# Tuning an antibody interface against ZapA

An arginine on one helix of the cell division protein ZapA, from Nitrospinota, lies where both chains of our starting antibody meet the target. We mutate this antibody's variable fragment step by step, comparing each variant with the best design so far, the parent sequence. All structures and effects described here come from computational prediction and assessment of the interface, not from experiments.

Target sequence: MAKIQIYGKTYNIKSSSGLIETEEVANYVDLKMRELSELGSKTPTLDLAILAALNIAQELMELQKQIDAQNQDREDKIGKLLLELDNELQIIDN

Starting antibody: VH: EVQLVESGGGLVQPGGSLRLSCAASGFTSINTTMHWVRQAPGKGLEWVAVIFLSRGTTAYADSVKGRFTISADTSKNTAYLQMNSLRAEDTAVYYCARDTGKRAFVLDYWGQGTLVTVSS VL: DIQMTQSPSSLSASVGDRVTITCRASQDIYDALAWYQQKPGKAPKLLIYSADSLESGVPSRFSGSGSGTDFTLTISSLQPEDFATYYCQQNYGATPTFGQGTKVEIK

Computed backbone of the complex, before any changes:
Amino acid sequence: MAKIQIYGKTYNIKSSSGLIETEEVANYVDLKMRELSELGSKTPTLDLAILAALNIAQELMELQKQIDAQNQDREDKIGKLLLELDNELQIIDN
Amino acid sequence: EVQLVESGGGLVQPGGSLRLSCAASGFTSINTTMHWVRQAPGKGLEWVAVIFLSRGTTAYADSVKGRFTISADTSKNTAYLQMNSLRAEDTAVYYCARDTGKRAFVLDYWGQGTLVTVSS
Amino acid sequence: DIQMTQSPSSLSASVGDRVTITCRASQDIYDALAWYQQKPGKAPKLLIYSADSLESGVPSRFSGSGSGTDFTLTISSLQPEDFATYYCQQNYGATPTFGQGTKVEIK
């Protein structure tokens, strides 16, 4: 169990066995809410949480698109190298 | 090992300017905050400013707003406090402080402090 | 701003005594309270976070309690090295604030 705090409230939740500690994940959400509270003075906590969730989802989806683009670029470069190698090995049949 | 080292304190005349630095080492996450907290001689702790290191968002105590600017260079793991239009009331030991990235605005790490004296 | 008021401002106690320091917030801050110890000439040191959670490496004689607006730091058996000033700090709002401090003197 991990004891975490988000925007002043404490929760006891199952610890993650992943690459990132549960406390760090909770802190990421907490800081997002605090940054947003500066922009919308006296915004209800639920609304801050919804806005934080939207911000996090956008960051995640943009990151996934960046990863997909990098992978495609890597595959394209490998394909061009293989084509160049194939051309160098071709002697007559073309 | 985690360390915070402040520098740049000294004697300055009222209306003058001074820039403090806080060099950090041993930290692995930018999903955290860096704070300046001051303590006037014989007085309690007063929070001054925060910077959210991931996006550069800042906030200030009313007593310094408009005169002080907090900034960071994450590539150097260093935060700064630019202090302009200094007043006698700004005389204090200035600490930089930082959370671990696990508990927002809980100040796990503190530097040794640097003294700023504002006097004629 | 959220105002934090500590009581007492100072106290004297003997080694082995149970010491209690209180902190009151001007509004509901749930569990968002930390306690710090500061010895003369030194930076503050975190003792308690989230009102009742003990920081790693802090002796078990220190404990925290409370929620909402009323919080307590307890030293169950005062030791000579506990001579210090203690501060509470709220971490609920965007602008953290500190109590004025409680000085603990050993008789």

Antibody residues carry HC (heavy chain) or LC (light chain), and residues without a prefix belong to ZapA. Numbering runs sequentially along each chain.

At the start, the HC binding loops, or CDRs, cover the helix around N27, L31 and the arginine, R34. The LC reaches R34 too, but mainly covers the strands and turn from K3 to T10.

## Step 1: HC D99Y and LC D31S

HC D99, in CDR-H3, has no steady target contact, while LC D31, in CDR-L1, hydrogen-bonds to T10. Changing them to tyrosine and serine leaves predicted binding about the same, so the parent stays. HC Y99 rests against L31, but HC T33 loses that contact, and LC S31 trades T10 for a backbone hydrogen bond with Q5. Gains and losses seem to cancel.

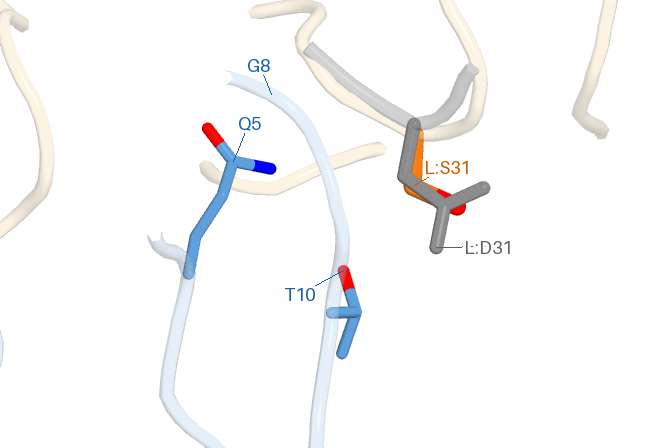
LC D31S near target Q5, G8 and T10, with the old side chain gray, the new one orange and target residues blue. The close-ups each come from a single predicted structure, whose polar contacts are dashed; only those that persist from model to model count as bonds in the text.

## Step 2: HC T57K and LC Y30Q

HC T57, in CDR-H2, hydrogen-bonds to E35, and LC Y30 leans on K9. Lysine and glutamine here make little predicted difference and are not kept. HC K57 bonds to the backbone of R34, E35 and S37, while LC Q30 lies against G8 and K9. Both appear to be workable substitutes that offer no net gain.

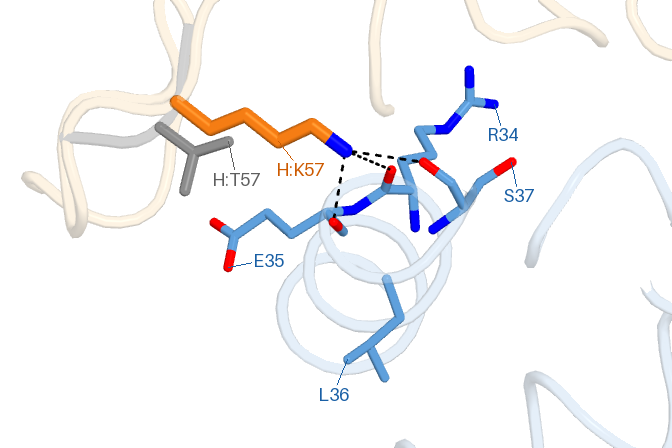
HC T57K beside target R34, E35, L36 and S37.

## Step 3: HC T32L and LC N91T

HC T32, in CDR-H1, only grazes L31. LC N91, in CDR-L3, hydrogen-bonds to Q5 and, through the backbone, to R34. This pair is predicted to diminish binding and is dropped. The variant has no reliable pose to inspect. Threonine may be too short to reach Q5, or leucine may crowd its loop.

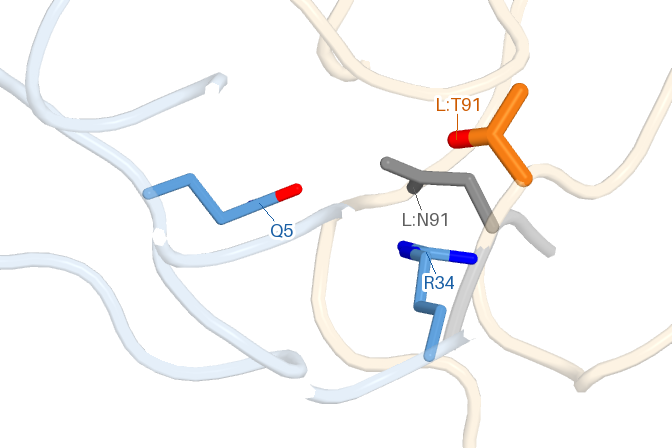
LC N91T with target Q5 and R34.

## Step 4: HC F52K and HC G101S

HC F52 lies across L31, R34 and E35, and HC G101 makes a backbone hydrogen bond with N27. Predicted binding falls sharply with lysine and serine in their places, so the parent stands. No dependable pose emerges. A plausible cause is the loss of the ring, which covers a leucine and the carbon stems of its charged neighbours, though the serine may contribute.

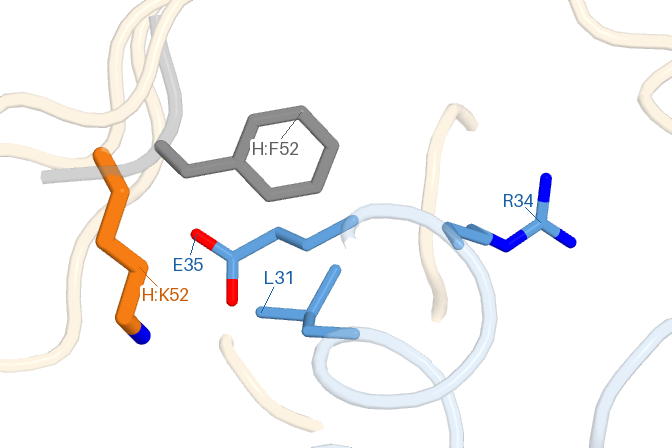
HC F52K laid onto the parent's pose, near target L31, R34 and E35.

## Step 5: HC N31Q and LC S50A

HC N31 touches Y28 and makes a backbone hydrogen bond with N27, while LC S50 just brushes Q5. The mutations are neutral for predicted binding and are set aside. HC Q31 keeps Y28 but loses the N27 bond, and LC A50 remains marginal. That bond may be dispensable, or offset by a new one between HC R55 and N55.

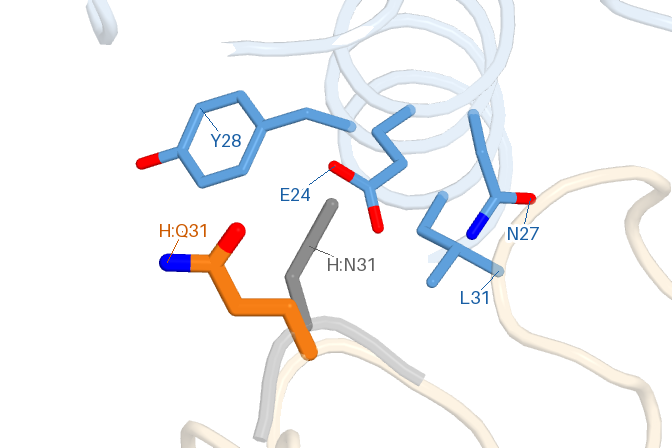
HC N31Q among target E24, N27, Y28 and L31.

## Step 6: HC T33F and LC Y92L

HC T33 sits against L31, and LC Y92 covers Y7 and G8. Together, phenylalanine and leucine are predicted to diminish binding greatly, and both are discarded. With the pose uncertain, we can only suggest that a ring overfills the threonine's space or that branched leucine fits the target's turn poorly.

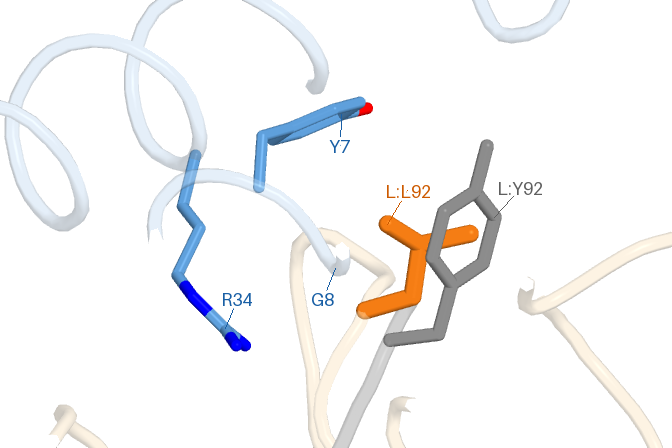
LC Y92L near target Y7, G8 and R34.

## Step 7: HC K102E and LC D31N

HC K102 forms a salt bridge with E21 and lies along E23 and E24. LC D31 bonds to T10. Swapping in glutamate and asparagine is predicted to diminish binding, leaving the parent in place. The complex cannot be modelled with confidence, but repulsion is a reasonable suspect, since HC E102 would face a cluster of glutamates. The asparagine's share is unknown.

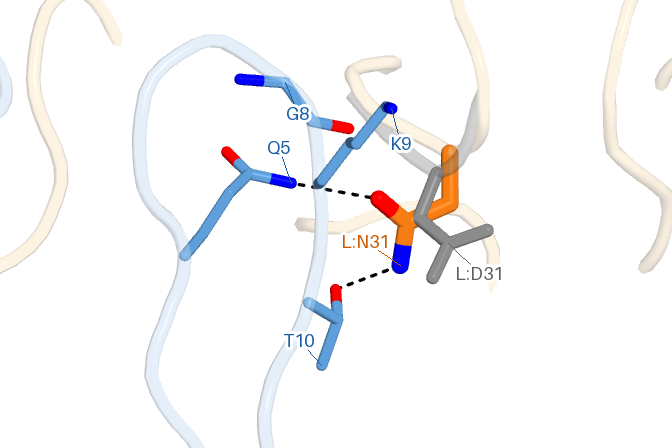
LC D31N beside target Q5, G8, K9 and T10.

## Step 8: HC G101D and LC D52F

HC G101 bonds to N27 through the backbone, and LC D52, in CDR-L2, forms a salt bridge with K3. Predicted binding holds steady with aspartate and phenylalanine, which are not adopted. HC D101 keeps the N27 bond but approaches the like-charged E24, and LC F52 hardly reaches K3. The contacts do not explain why these apparent setbacks cost so little.

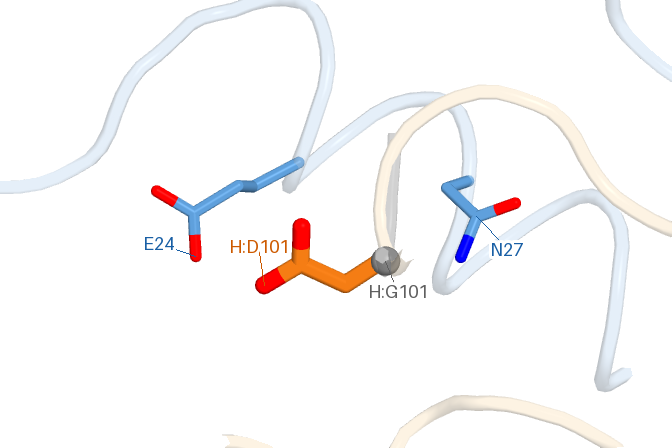
HC G101D next to target E24 and N27.

## Step 9: HC M34Y and HC R103G

HC M34 has no lasting target contact, and HC R103 only skims N27. Mutating both has no clear predicted effect, so the parent continues. HC Y34 stays out of the interface, and HC G103 remains peripheral. Elsewhere, the E21 salt bridge and some bonds to N27 disappear as CDR-H2 gains bonds to K32 and E35, perhaps in compensation.

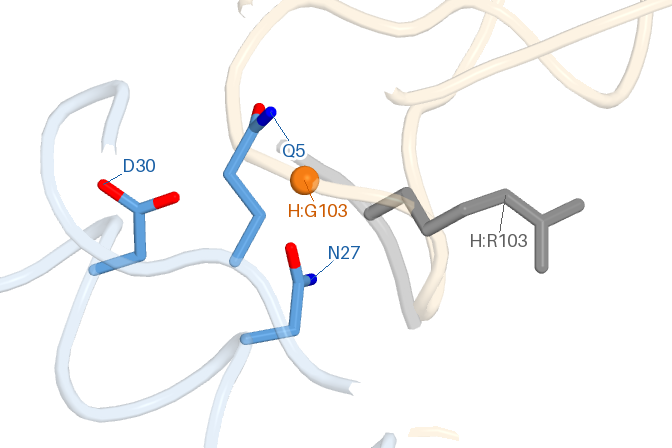
HC R103G with target Q5, N27 and D30.

## Step 10: HC S54R and HC R55S

HC S54 makes no consistent contact, while HC R55 sits close to K32, another positive charge. Exchanging the serine and arginine is predicted to boost binding, and this variant becomes the parent sequence.

HC S55 now hydrogen-bonds to E35, and HC R54 lightly touches Y28. Some contacts with L31 and E35 fade elsewhere. Replacing a likely repulsion with a hydrogen bond could account for the gain, although neither mutation is tested alone.

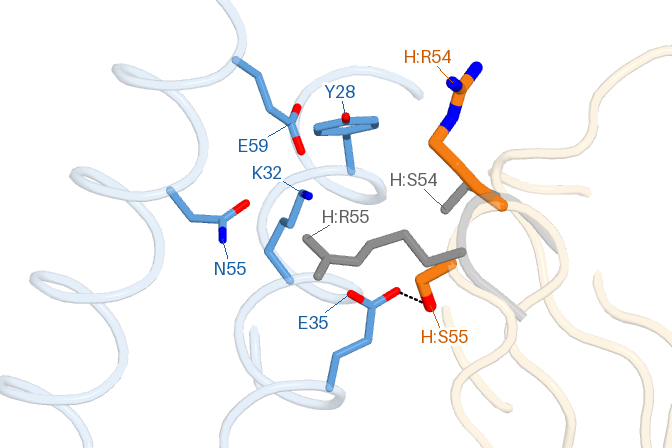
HC R55S and HC S54R amid target Y28, K32, E35, N55 and E59.

## Step 11: HC T32M and LC S53W

HC T32 is at the fringe of L31, and LC S53 hydrogen-bonds to K3. The methionine and tryptophan variant is predicted to diminish binding and is left behind. LC W53 touches K3 without bonding to it, HC M32 gains no real contact, and HC N31 loses its bond to N27. The added bulk seems a poor trade for these polar contacts.

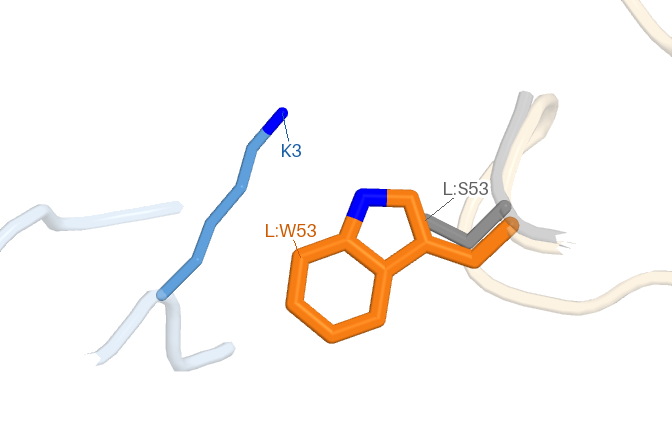
LC S53W beside target K3.

## Step 12: HC F52R and HC A104D

HC F52 spans L31, R34 and E35. HC A104 nestles against D30 and R34, with a backbone hydrogen bond to N27. Introducing charges at both positions is predicted to diminish binding severely, so we keep the parent. No trustworthy pose results. As in step 4, the ring is gone, and the new aspartate may also be repelled by D30.

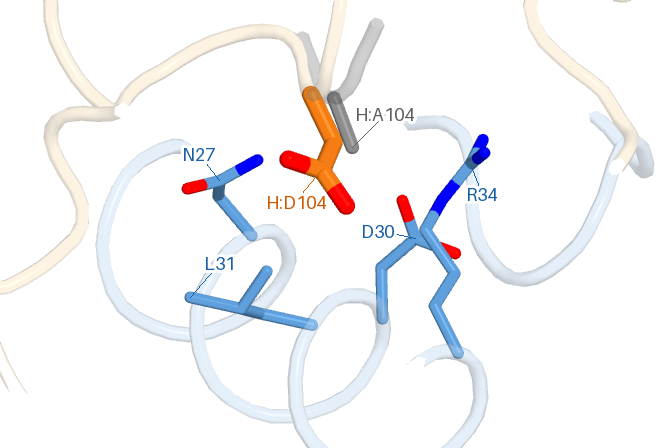
HC A104D among target N27, D30, L31 and R34.

## Step 13: HC T32W and HC G101N

HC T32 has only a glancing contact with L31, and HC G101 holds its backbone bond to N27. Tryptophan and asparagine here are predicted to diminish binding and are not retained. HC N101 adds a hydrogen bond to E24, but HC F52 slips off L31 and HC N31 loses its N27 bond. Every larger residue tried at HC 32 has accompanied a predicted decline, hinting that bulk there disturbs the neighbouring loops.

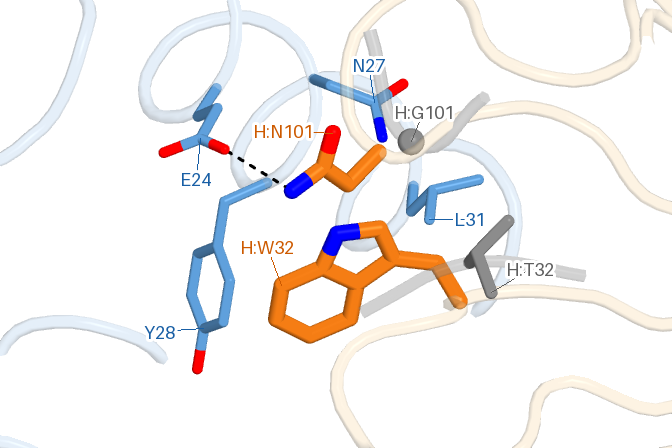
HC G101N and HC T32W near target E24, N27, Y28 and L31.

## Step 14: HC F52I and HC K102F

HC F52 covers the patch around L31, and HC K102 pairs with E21. With isoleucine and phenylalanine, predicted binding drops steeply and the pose becomes unreliable, so the parent is unchanged. Isoleucine is hydrophobic but may lack the flat face this patch suits. Phenylalanine also offers the glutamates no countercharge, so either mutation could be responsible.

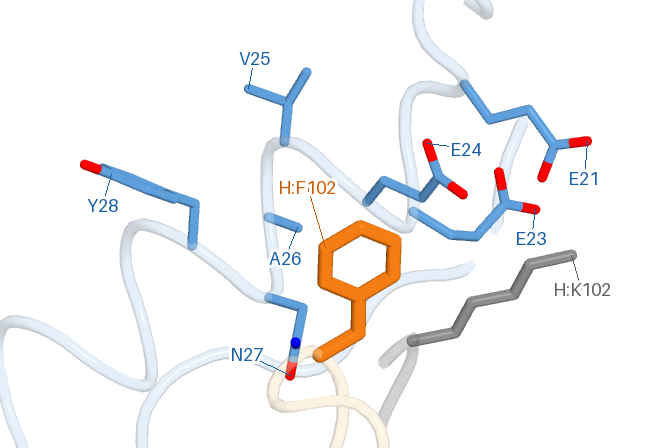
HC K102F laid onto the parent's pose, by target E21 and E23 through Y28.

## Step 15: HC F105Y and LC Y92A

HC F105 rests on R34, and LC Y92 on Y7 and G8. These mutations leave predicted binding essentially level and are not carried forward. HC Y105 preserves the aromatic contact with R34, while LC A92 only brushes the target. The LC ring thus looks dispensable here, suggesting that step 6 suffered from HC T33F or from leucine's particular shape.

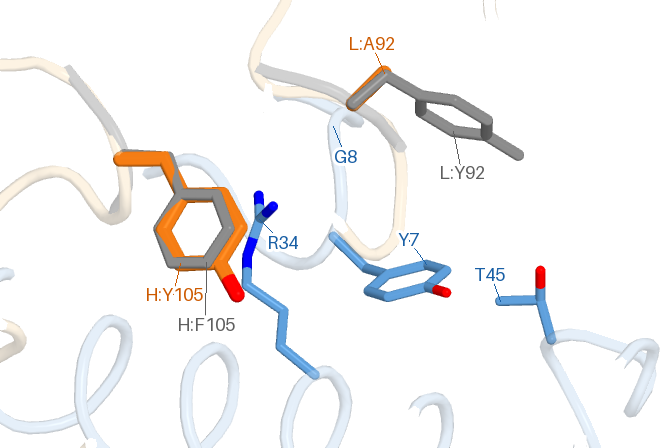
LC Y92A and HC F105Y with target Y7, G8, R34 and T45.

## Step 16: LC D31E and LC A94K

LC D31 bonds to T10, and LC A94, in CDR-L3, just reaches S37 and E38. Glutamate and lysine are predicted to boost binding, and both enter the parent sequence.

LC E31 makes backbone hydrogen bonds with Q5 and G8 in place of the T10 bond, while LC K94 only skims R34, G40 and S41. The LC may sit better against the turn. However, serine also reached Q5 in step 1 without a net gain, so that bond alone is an unlikely explanation.

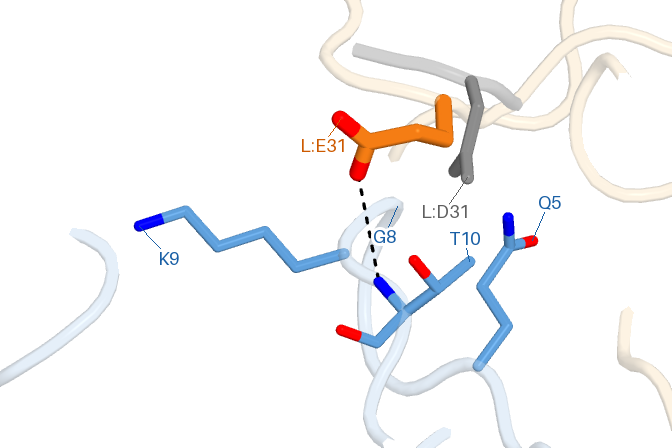
LC D31E beside target Q5, G8, K9 and T10.

## Step 17: LC A32T and LC G93L

LC A32 lies against G8, and in the current parent LC G93 lightly touches Y7, R34, S37 and L39. Enlarging both is predicted to diminish binding, so neither change stays. LC T32 keeps G8 and LC L93 meets Y7, but the bonds from LC S53 to K3 and LC N91 to Q5 are lost. The extra volume may nudge the LC away from the strand.

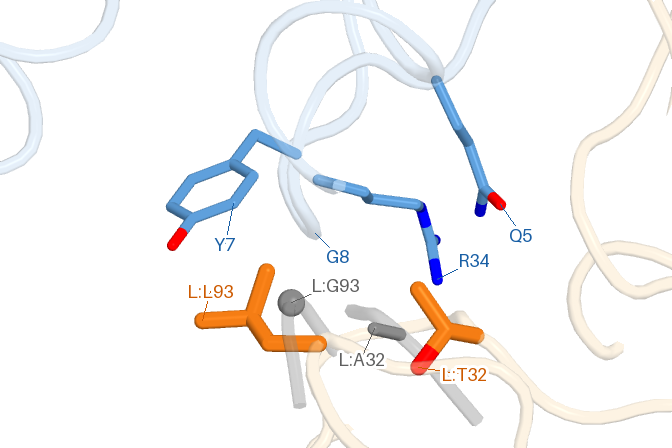
LC G93L and LC A32T near target Q5, Y7, G8 and R34.

## Step 18: HC G101P and LC P96S

HC G101 makes its backbone bond with N27, while LC P96 has no steady target contact. Proline in the HC and serine in the LC are predicted to boost binding, and both are kept.

HC P101 preserves the N27 bond, and LC S96 stays clear of the target. HC A104 shifts from D30 to L31, and LC E31 picks up T10, while HC N31 loses its N27 bond. Proline may stiffen CDR-H3 in a useful shape, or serine may relax CDR-L3; the contacts cannot tell these apart.

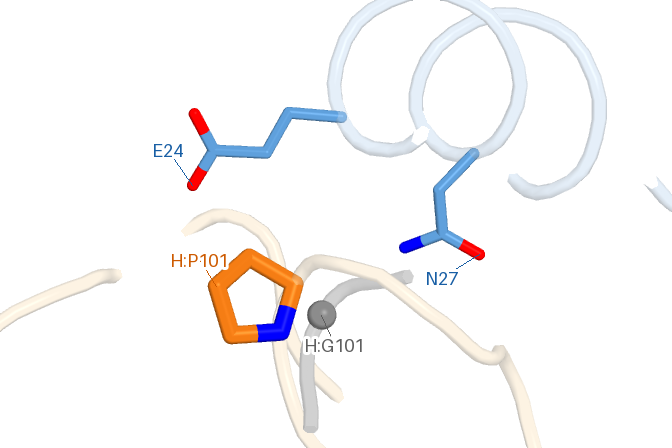
HC G101P next to target E24 and N27.

## The resulting design

The best design carries HC S54R, R55S and G101P with LC D31E, A94K and P96S. It is predicted to bind far better than the starting antibody, with moderate confidence in the modelled interface. In this model, HC R54 rests on Y28, and LC K94 bonds to the backbone of E35 and S37.

Final antibody: VH: EVQLVESGGGLVQPGGSLRLSCAASGFTSINTTMHWVRQAPGKGLEWVAVIFLRSGTTAYADSVKGRFTISADTSKNTAYLQMNSLRAEDTAVYYCARDTPKRAFVLDYWGQGTLVTVSS VL: DIQMTQSPSSLSASVGDRVTITCRASQDIYEALAWYQQKPGKAPKLLIYSADSLESGVPSRFSGSGSGTDFTLTISSLQPEDFATYYCQQNYGKTSTFGQGTKVEIK

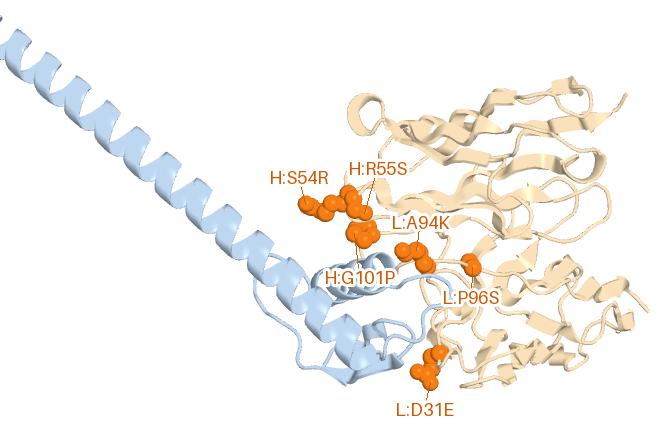
The whole complex, with ZapA pale blue, the antibody pale orange and side chains that differ from the start as orange spheres.

## What ZapA wants from a binder

Because mutations come in pairs, preferences at single positions remain inferences. On the helix, the predictions favor an aromatic ring at HC 52 over L31, R34 and E35, with phenylalanine or tyrosine at HC 105 against R34. They favor a small, uncharged HC 104, a positive HC 102 facing E21, E23 and E24, and proline at HC 101 keeping the backbone bond to N27. HC 55 suits a small hydrogen-bond donor for E35, with the arginine moved to HC 54 beside Y28.

Along the strands and turn, the predictions favor glutamate at LC 31 by Q5, G8 and T10, small residues at LC 32 and 93, and polar ones at LC 53 and 91. Lysine at LC 94 and serine at LC 96 accompany predicted gains.

The changes to avoid are those seen in variants with weaker predicted binding: replacing HC F52, substituting HC K102, putting an acid at HC 104, and adding bulk at HC 32, HC 33, LC 32, LC 53 or LC 93.